User: The target is a GDSL-like protein from Peptoniphilus: MKFCALGDSIFEGFLVGGKSLIYYLAGKGYDIDNYGVNGLTTDELILSLDNLIPYDVNLICIGLNDFYNGKSLDHVLNNIFKIVEKLKENKGKIIIITPYPTSFLNLDEAYKSFINFTSVNKKIEDFDRILKESQGDYKLVSFYDYAKSNYIEEDLIDGIHPNTKLHKELADYLEEKLNGYL

The starting binder is a nanobody: DVQLVESGGGLVQPGGSLRLSCAASGRTSSIKAMGWFRQAPGKAREFVVAIKKVIIIKDAVSLEGRFTISRDNAKNTVYLQINSLRPEDTAVYYCASIERADSGLDKGPENYDYWGQGTLVTVSS

Here is the predicted structure of the unmutated complex.
């Protein structure tokens, strides 16, 4: 069973030398190609979909950078549904992973001048809720729910990006959910 | 040691098209991403578009839809198709590549490890 991971800095492993949760998932024996790209938006991912080979399972974690760039919730949701429709043509399973909220605990001061984090966190909450409620051709894994049930704030290096410990924990959580779905 | 050689620049009329090529040689297996930058006279070098594996990375310049990147893995070559050329597109176009696994922001020139000599594109006014 061949997997791909489509997403941003969380999948690429920014600030941890590329050793993201996808790296740890591969270490558990998953045959997975990692297409995480720092700063990637849903608009950029849509442009790239025609370049992909078919995969049996598509893991998608994206939208956070769109929200940081001030994009509306509706814009990002519409793009997620376009991505789902495009990937559906390849007959692979689609798993959407919703992001955890930005933490104020270790938040890098450089981000405060560009981002309204309260507004972004509201969009993340609504994004998670709407995707859980929607009747799309996908399964959902909620890192938002993980963050509600587990204290992760000290493990966000700059308020956004996971440290090594959290990457491993998110990989374990994702594996547990994948075992339930696959 | 990666070497990058651009070609395909030249003089074109407004509304025309050009296809730039960048051939990579040397330790090409170390390349994580390849991209295009441009530098107009008196301006800073600016990001145009990049490709990392199959993922296309864009910003404001490439968001107009006139700039398309493609890759031929068998030839270790990337292409930049520029359509509907405008006088403002006049610049030296540079190919660049990233070797590092954790490169940070792929749109910044400081994140690119190797650079070509550049190819001049002139759009008549």
């Amino acid at each position: 069973m061949k997997f791909c991971a489509l997403g941003d800095s969380i999948f690429e492993g920014f600030l941890v030398g590329g050793k993201s949760l996808i790296y740890y998932l591969a270490g558990k024996g998953y045959d997975i190609d990692n297409y995480g790209v720092n700063g990637l938006t849903t608009d950029e991912l849509i442009l790239s979909l025609d370049n992909l080979i078919p995969y049996d399972v598509n893991l998608i974690c994206i939208g956070l950078n769109d929200f940081y760039n001030g994009k509306s919730l509706d814009h990002v949701l519409n793009n997620i549904f376009k991505i789902v429709e495009k990937l559906k043509e390849n007959k692979g399973k689609i798993i959407i992973i919703t992001p955890y909220p930005t933490s104020f605990l270790n938040l890098d001061e450089a981000y405060k001048s560009f981002i309204n984090f309260t507004s972004v966190n509201k969009k993340i909450e609504d994004f998670d809720r709407i995707l859980k409620e929607s009747q799309g051709d996908y399964k959902l894994v909620s890192f938002y729910d993980y963050a509600k049930s587990n204290y992760i704030e000290e493990d966000l290096i700059d308020g956004i990006h996971p440290n090594t410990k959290l990457h491993k924990e998110l990989a374990d959580y994702l594996e547990e959910k994948l075992n339930g779905y696959l | 040691d990666v070497q990058l050689v651009e070609s395909g620049g030249g003089l074109v009329q407004p509304g025309g098209s050009l296809r730039l090529s960048c051939a990579a040689s040397g330790r090409t297996s170390s390349i994580k991403a390849m991209g295009w930058f441009r530098q107009a006279p008196g301006k800073a070098r600016e990001f145009v578009v990049a490709i990392k594996k199959v993922i296309i990375i864009k910003d404001a310049v490439s968001l107009e839809g006139r700039f398309t990147i493609s890759r031929d893995n068998a030839k270790n070559t990337v292409y930049l198709q520029i359509n509907s050329l405008r006088p403002e597109d006049t610049a030296v176009y540079y190919c660049a590549s990233i070797e590092r696994a954790d490169s940070g922001l792929d749109k910044g020139p400081e994140n690119y490890d190797y650079w070509g000599q550049g190819t001049l594109v002139t759009v008549s006014s």

Where do they meet?

Advisor: The nanobody's CDR2 loop lies against target Tyr35, Val37 and Leu40 and a helical stretch from Glu44 to Asn51, while CDR3 reaches Leu15, Gly17 and Asn38. Binder Lys52 and Lys107 form salt bridges with target Glu12 and Glu44, respectively. Numbering is sequential along each chain, with no antibody scheme. All structures and binding effects here are computed and would need experiments to confirm them.

User: What does Val54Thr do?

Advisor: In CDR2, Val54 rests against target Tyr35, Asn51 and Leu52, with a backbone hydrogen bond to Asn51. The candidate is expected to be a weaker binder, and it has no reliable pose. Threonine is about valine's size, so its hydroxyl probably suits this partly nonpolar patch poorly.

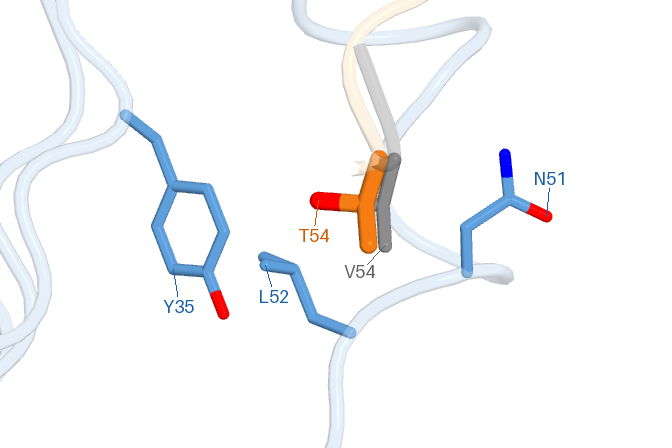
Val54Thr is overlaid on the earlier pose, with the old side chain gray, the new one orange and target Tyr35, Asn51 and Leu52 blue. The close-ups each come from a single predicted structure, whose polar contacts are dashed; only those that persist from model to model count as bonds in the text.

User: And Lys107Leu?

Advisor: Lys107 supplies the CDR3 salt bridge to target Glu44. The mutation is predicted to diminish binding. The new contacts are uncertain, but leucine has no charge to pair with glutamate, which may explain the loss.

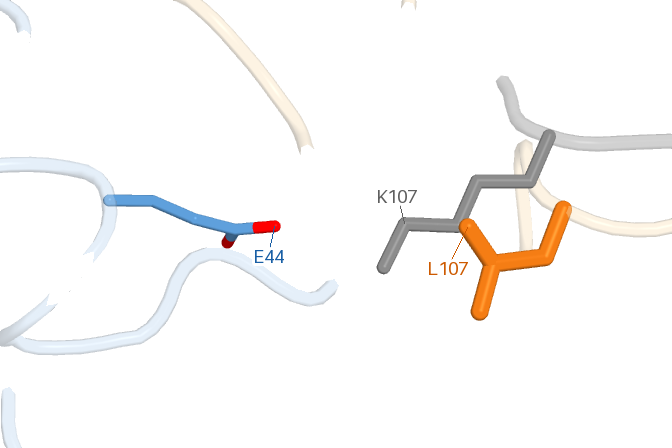
Lys107Leu is shown beside target Glu44.

User: How about Ile56Lys + Asp102Ile?

Advisor: Ile56 in CDR2 makes a backbone hydrogen bond to target Ser48, while Asp102 in CDR3 bonds to the backbone of target Leu15 and touches Gly17. This pair is inferior by the score and cannot be placed with confidence. Isoleucine cannot make aspartate's side-chain hydrogen bond, though the added lysine could equally be responsible.

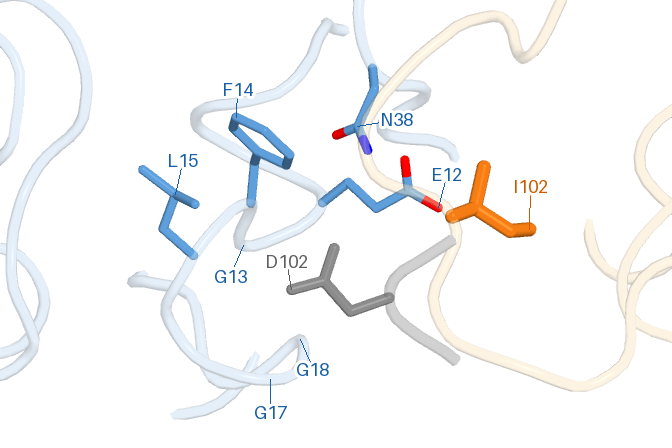
Asp102Ile is overlaid on the earlier pose near target residues including Leu15 and Gly17.

User: What happens with Ile55Gln?

Advisor: Ile55 in CDR2 nestles among target Tyr35, Val37 and Leu40. With glutamine there, the nanobody is less likely to bind, by the model. No dependable pose emerges, but a polar amide is plausibly a poor partner for these hydrophobic residues.

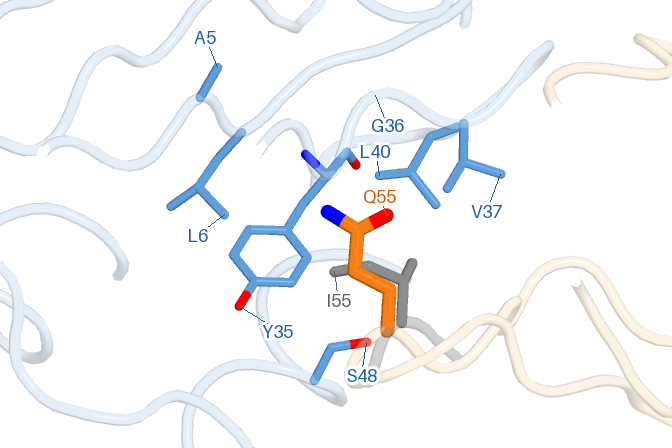
Ile55Gln is overlaid on the earlier pose near target Tyr35, Val37 and Leu40.

User: And Lys53Gly + Gly104Asn?

Advisor: Lys53 in CDR2 leans on target Tyr35, and Gly104 in CDR3 makes a backbone hydrogen bond to target Asn38. The pair is predicted to boost binding, so it replaces the start as the parent sequence, on which candidates are built and against which they are judged. Gly53 has no lasting contact, while Asn104 meets target Phe14. Glycine might let CDR2 settle more comfortably, but this comparison cannot separate the mutations.

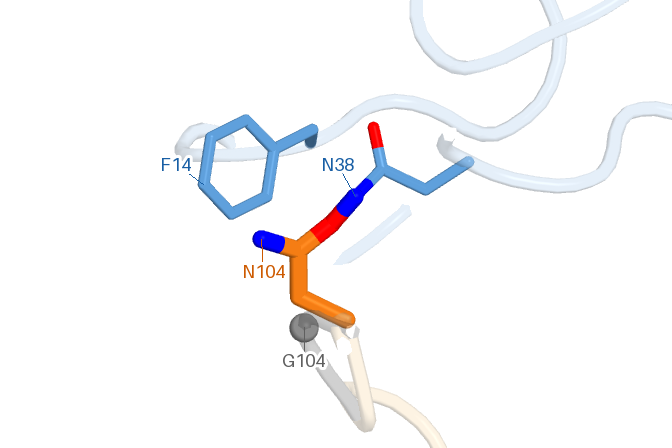
Gly104Asn is shown with target Phe14 and Asn38.

User: What about Lys52Tyr + Val54Ser?

Advisor: Lys52 in CDR2 pairs with target Glu12 and touches Val37, while binder Val54 contacts target Tyr35 and Asn51. The candidate is expected to be a much weaker binder. Its placement is unresolved, and removing the charge, losing nonpolar surface or both could account for the drop.

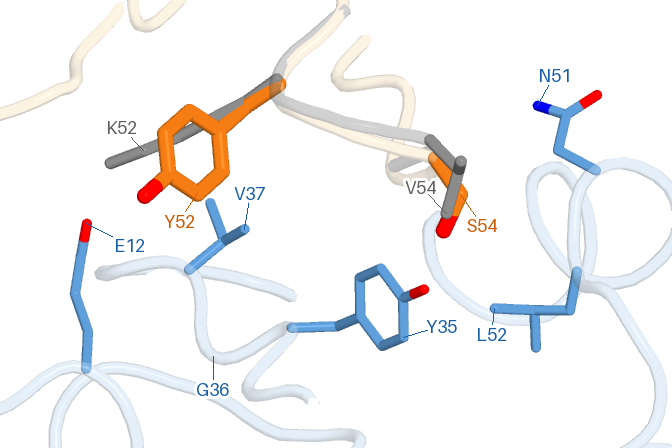
Lys52Tyr + Val54Ser is overlaid on the earlier pose near target Glu12, Tyr35, Val37 and Asn51.

User: How does Ile55Trp fare?

Advisor: In the parent sequence, Ile55 contacts target Tyr35, Val37, Leu40 and Ser48. Tryptophan is far inferior by the score and yields no trustworthy pose. Taken with the glutamine result, this suggests that the position needs a hydrophobic side chain of limited bulk.

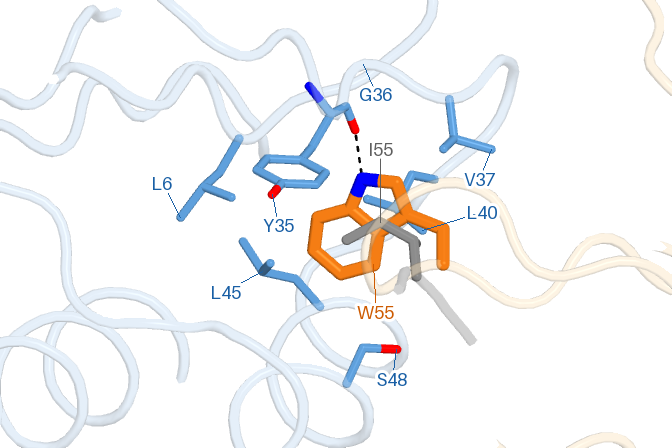
Ile55Trp is shown among target residues including Tyr35, Val37, Leu40 and Ser48.

User: And Ser103Arg?

Advisor: Ser103 in CDR3 only grazes target Glu12. The mutation is predicted to diminish binding sharply, leaving no clear pose. So faint a contact does not explain the loss, although the loop may lack room for arginine.

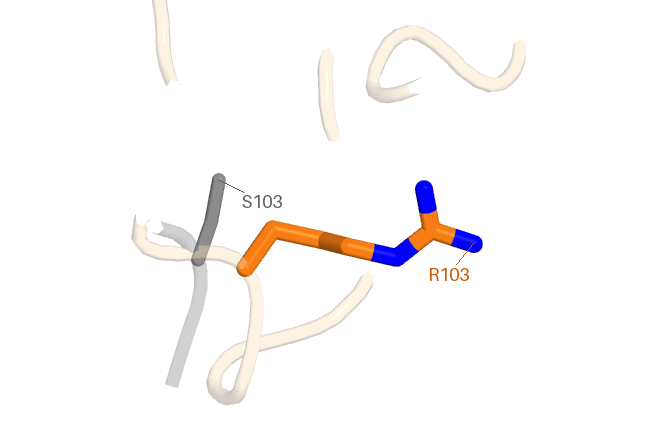
Ser103Arg is shown with no target residue close enough to draw.

User: What does Asp106Asn change?

Advisor: Asp106 in CDR3 lightly brushes target Val37. The candidate is about as likely to bind, by the model, so the parent sequence stays. Asn106 keeps that light touch, while binder Lys52 loses its contact with Val37. The charge at 106 seems to matter little here.

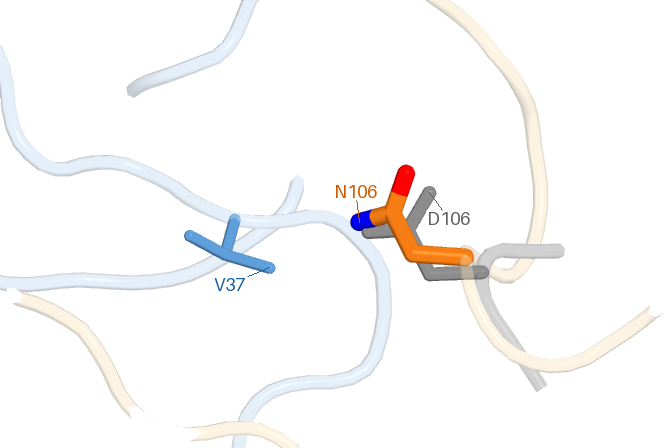
Asp106Asn is shown beside target Val37.

User: How about Ile51Gln + Lys52Arg?

Advisor: Ile51 in CDR2 has no consistent target contact, while Lys52 engages target Glu12 and Val37. By the model, this candidate is far less likely to bind, and its contacts are unresolved. Arginine keeps the charge but may fit differently, or glutamine may disturb the loop's internal support.

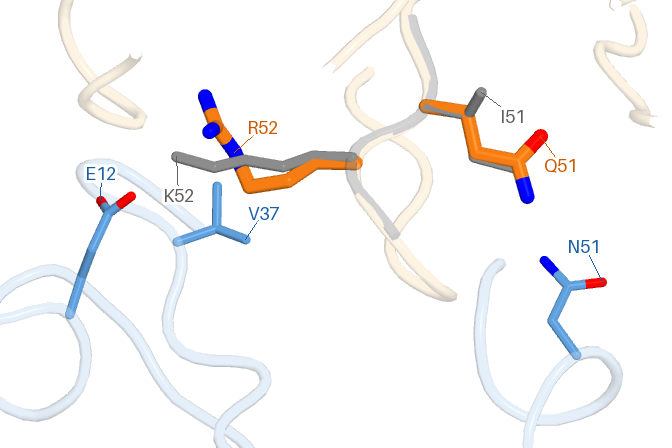
Ile51Gln + Lys52Arg is overlaid on the earlier pose near target Glu12, Val37 and Asn51.

User: And Val54Pro + Lys107Arg?

Advisor: Val54 contacts target Tyr35 and Asn51, and Lys107 pairs with target Glu44. This candidate is expected to be a stronger binder and becomes the parent sequence. Pro54 keeps valine's contacts, including the backbone hydrogen bond, and adds target Leu52. Arg107 retains the salt bridge and also bonds to the backbone of target Asn38, though binder Lys52 loses its touch on target Val37. Proline may stiffen the loop, and arginine's broad charged group can serve two partners, so either could contribute.

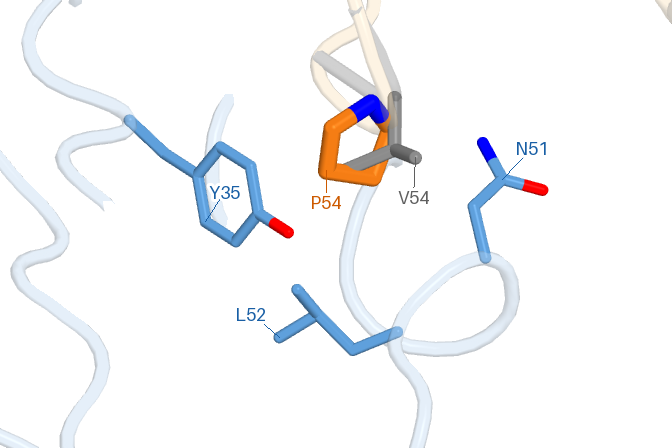
Val54Pro is shown with target Tyr35, Asn51 and Leu52.

User: What happens with Pro54Ile + Arg107Tyr?

Advisor: Pro54 sits against target Tyr35, Asn51 and Leu52, while Arg107 links target Asn38 and Glu44. The pair is inferior by the score. Ile54 keeps proline's contacts, but Tyr107 trades both polar links for contact with target Val37, which binder Lys52 also regains. The missing salt bridge is a plausible cause, as with Lys107Leu, though losing proline may matter too.

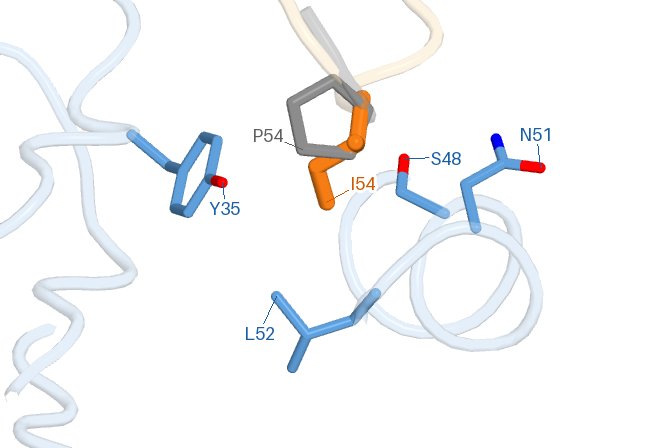
Pro54Ile is shown with target Tyr35, Ser48, Asn51 and Leu52.

User: And Pro54Val + Asn104Gly?

Advisor: Pro54 has those same contacts, and Asn104 now lies against target Asn38, making a backbone hydrogen bond to it. Together the mutations are predicted to diminish binding. Gly104 keeps that bond without the side-chain packing, and Val54 no longer reaches target Leu52. From this pair alone, either loss could be the cause.

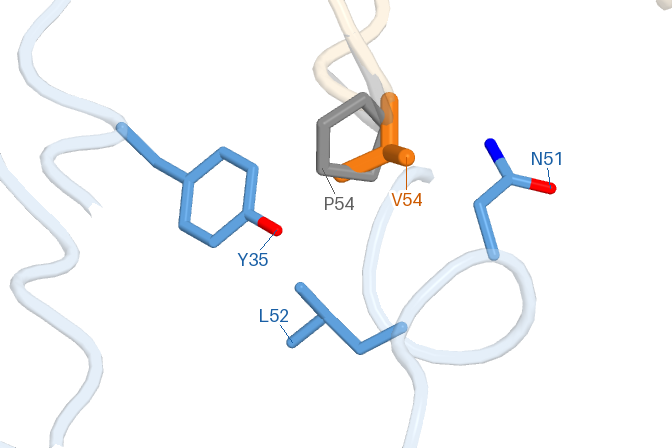
Pro54Val is shown with target Tyr35, Asn51 and Leu52.

User: What about Ile57Leu + Asn104Asp?

Advisor: Ile57 in CDR2 touches target Val37, and Asn104 engages target Asn38. The result is expected to be a weaker binder. Leu57 still meets Val37, but Asp104 leaves Asn38 for target Phe14 and sits near Glu12. Repulsion between the two acids is a likely reason, although leucine's different shape may contribute.

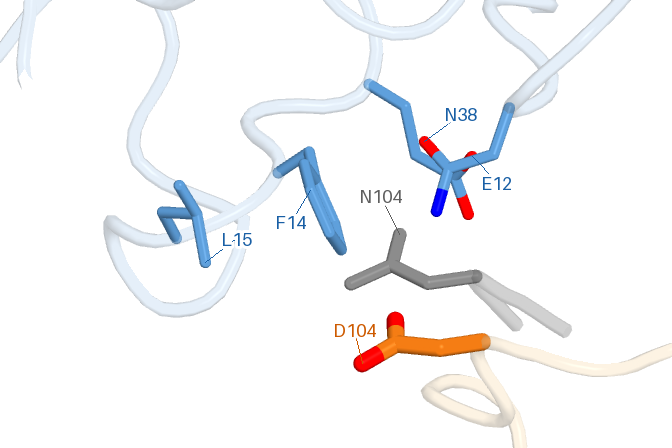
Asn104Asp is shown with target Glu12, Phe14, Leu15 and Asn38.

User: How does Asn104Gly fare alone?

Advisor: Asn104 offers both packing and a backbone hydrogen bond to target Asn38. The glycine candidate is superior by the score and becomes the parent sequence. Gly104 keeps only the bond, so the contacts do not explain the gain; perhaps glycine adopts the required backbone shape more easily. Since Pro54Val + Asn104Gly differs from this candidate only at 54, its predicted loss points to replacing proline with valine.

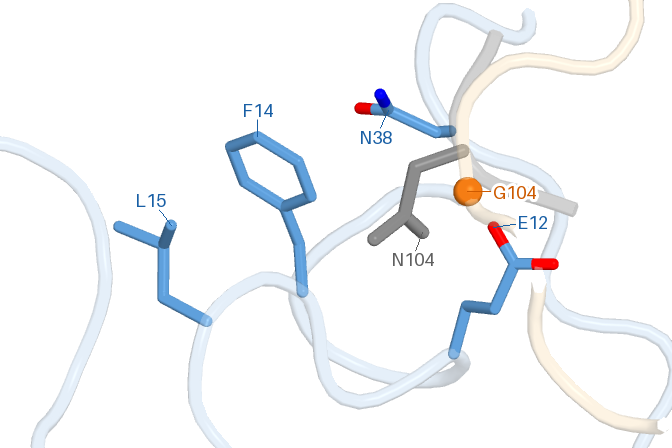
Asn104Gly is shown with target Glu12, Phe14, Leu15 and Asn38.

User: Which candidate ranks highest overall?

Advisor: That one, which differs from the start by Lys53Gly + Val54Pro + Lys107Arg: DVQLVESGGGLVQPGGSLRLSCAASGRTSSIKAMGWFRQAPGKAREFVVAIKGPIIIKDAVSLEGRFTISRDNAKNTVYLQINSLRPEDTAVYYCASIERADSGLDRGPENYDYWGQGTLVTVSS

It is expected to be a much stronger binder than the starting nanobody, with moderate confidence in the modelled interface.

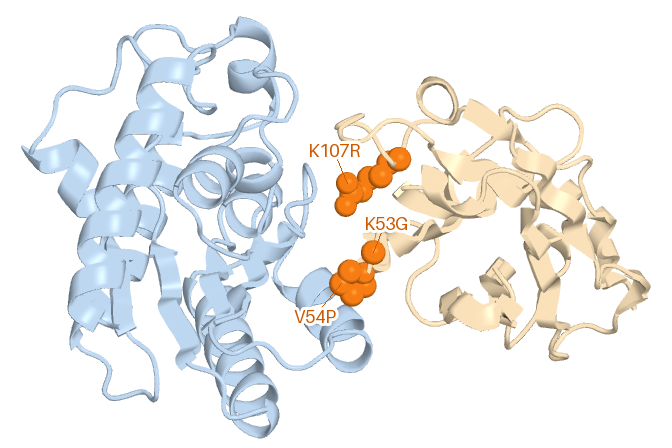
The whole complex is shown with the target pale blue, the binder pale orange and the side chains that differ from the start as orange spheres.

User: What does this target want from a binder?

Advisor: The predictions favor compact nonpolar side chains in CDR2: proline at 54 against target Tyr35, Asn51 and Leu52, and isoleucine at 55 against Tyr35, Val37 and Leu40. Binder Ile57 adds contact with target Val37, while binder Ile56 and Lys58 touch target Leu47 and make backbone hydrogen bonds to Ser48 and Glu44, respectively.

Around that patch, they favor positive partners for the target's glutamates, with Lys52 facing Glu12 and Arg107 reaching both Glu44 and the Asn38 backbone. Glycine suits binder position 104 and possibly 53, although Gly53 is never compared on its own.

They disfavor polar side chains at 54 or 55, tryptophan's bulk at 55, arginine at 103 and losing the positive charge at 107. Replacing Lys52 or placing an acid at 104 also looks risky, though that evidence comes only from paired mutations.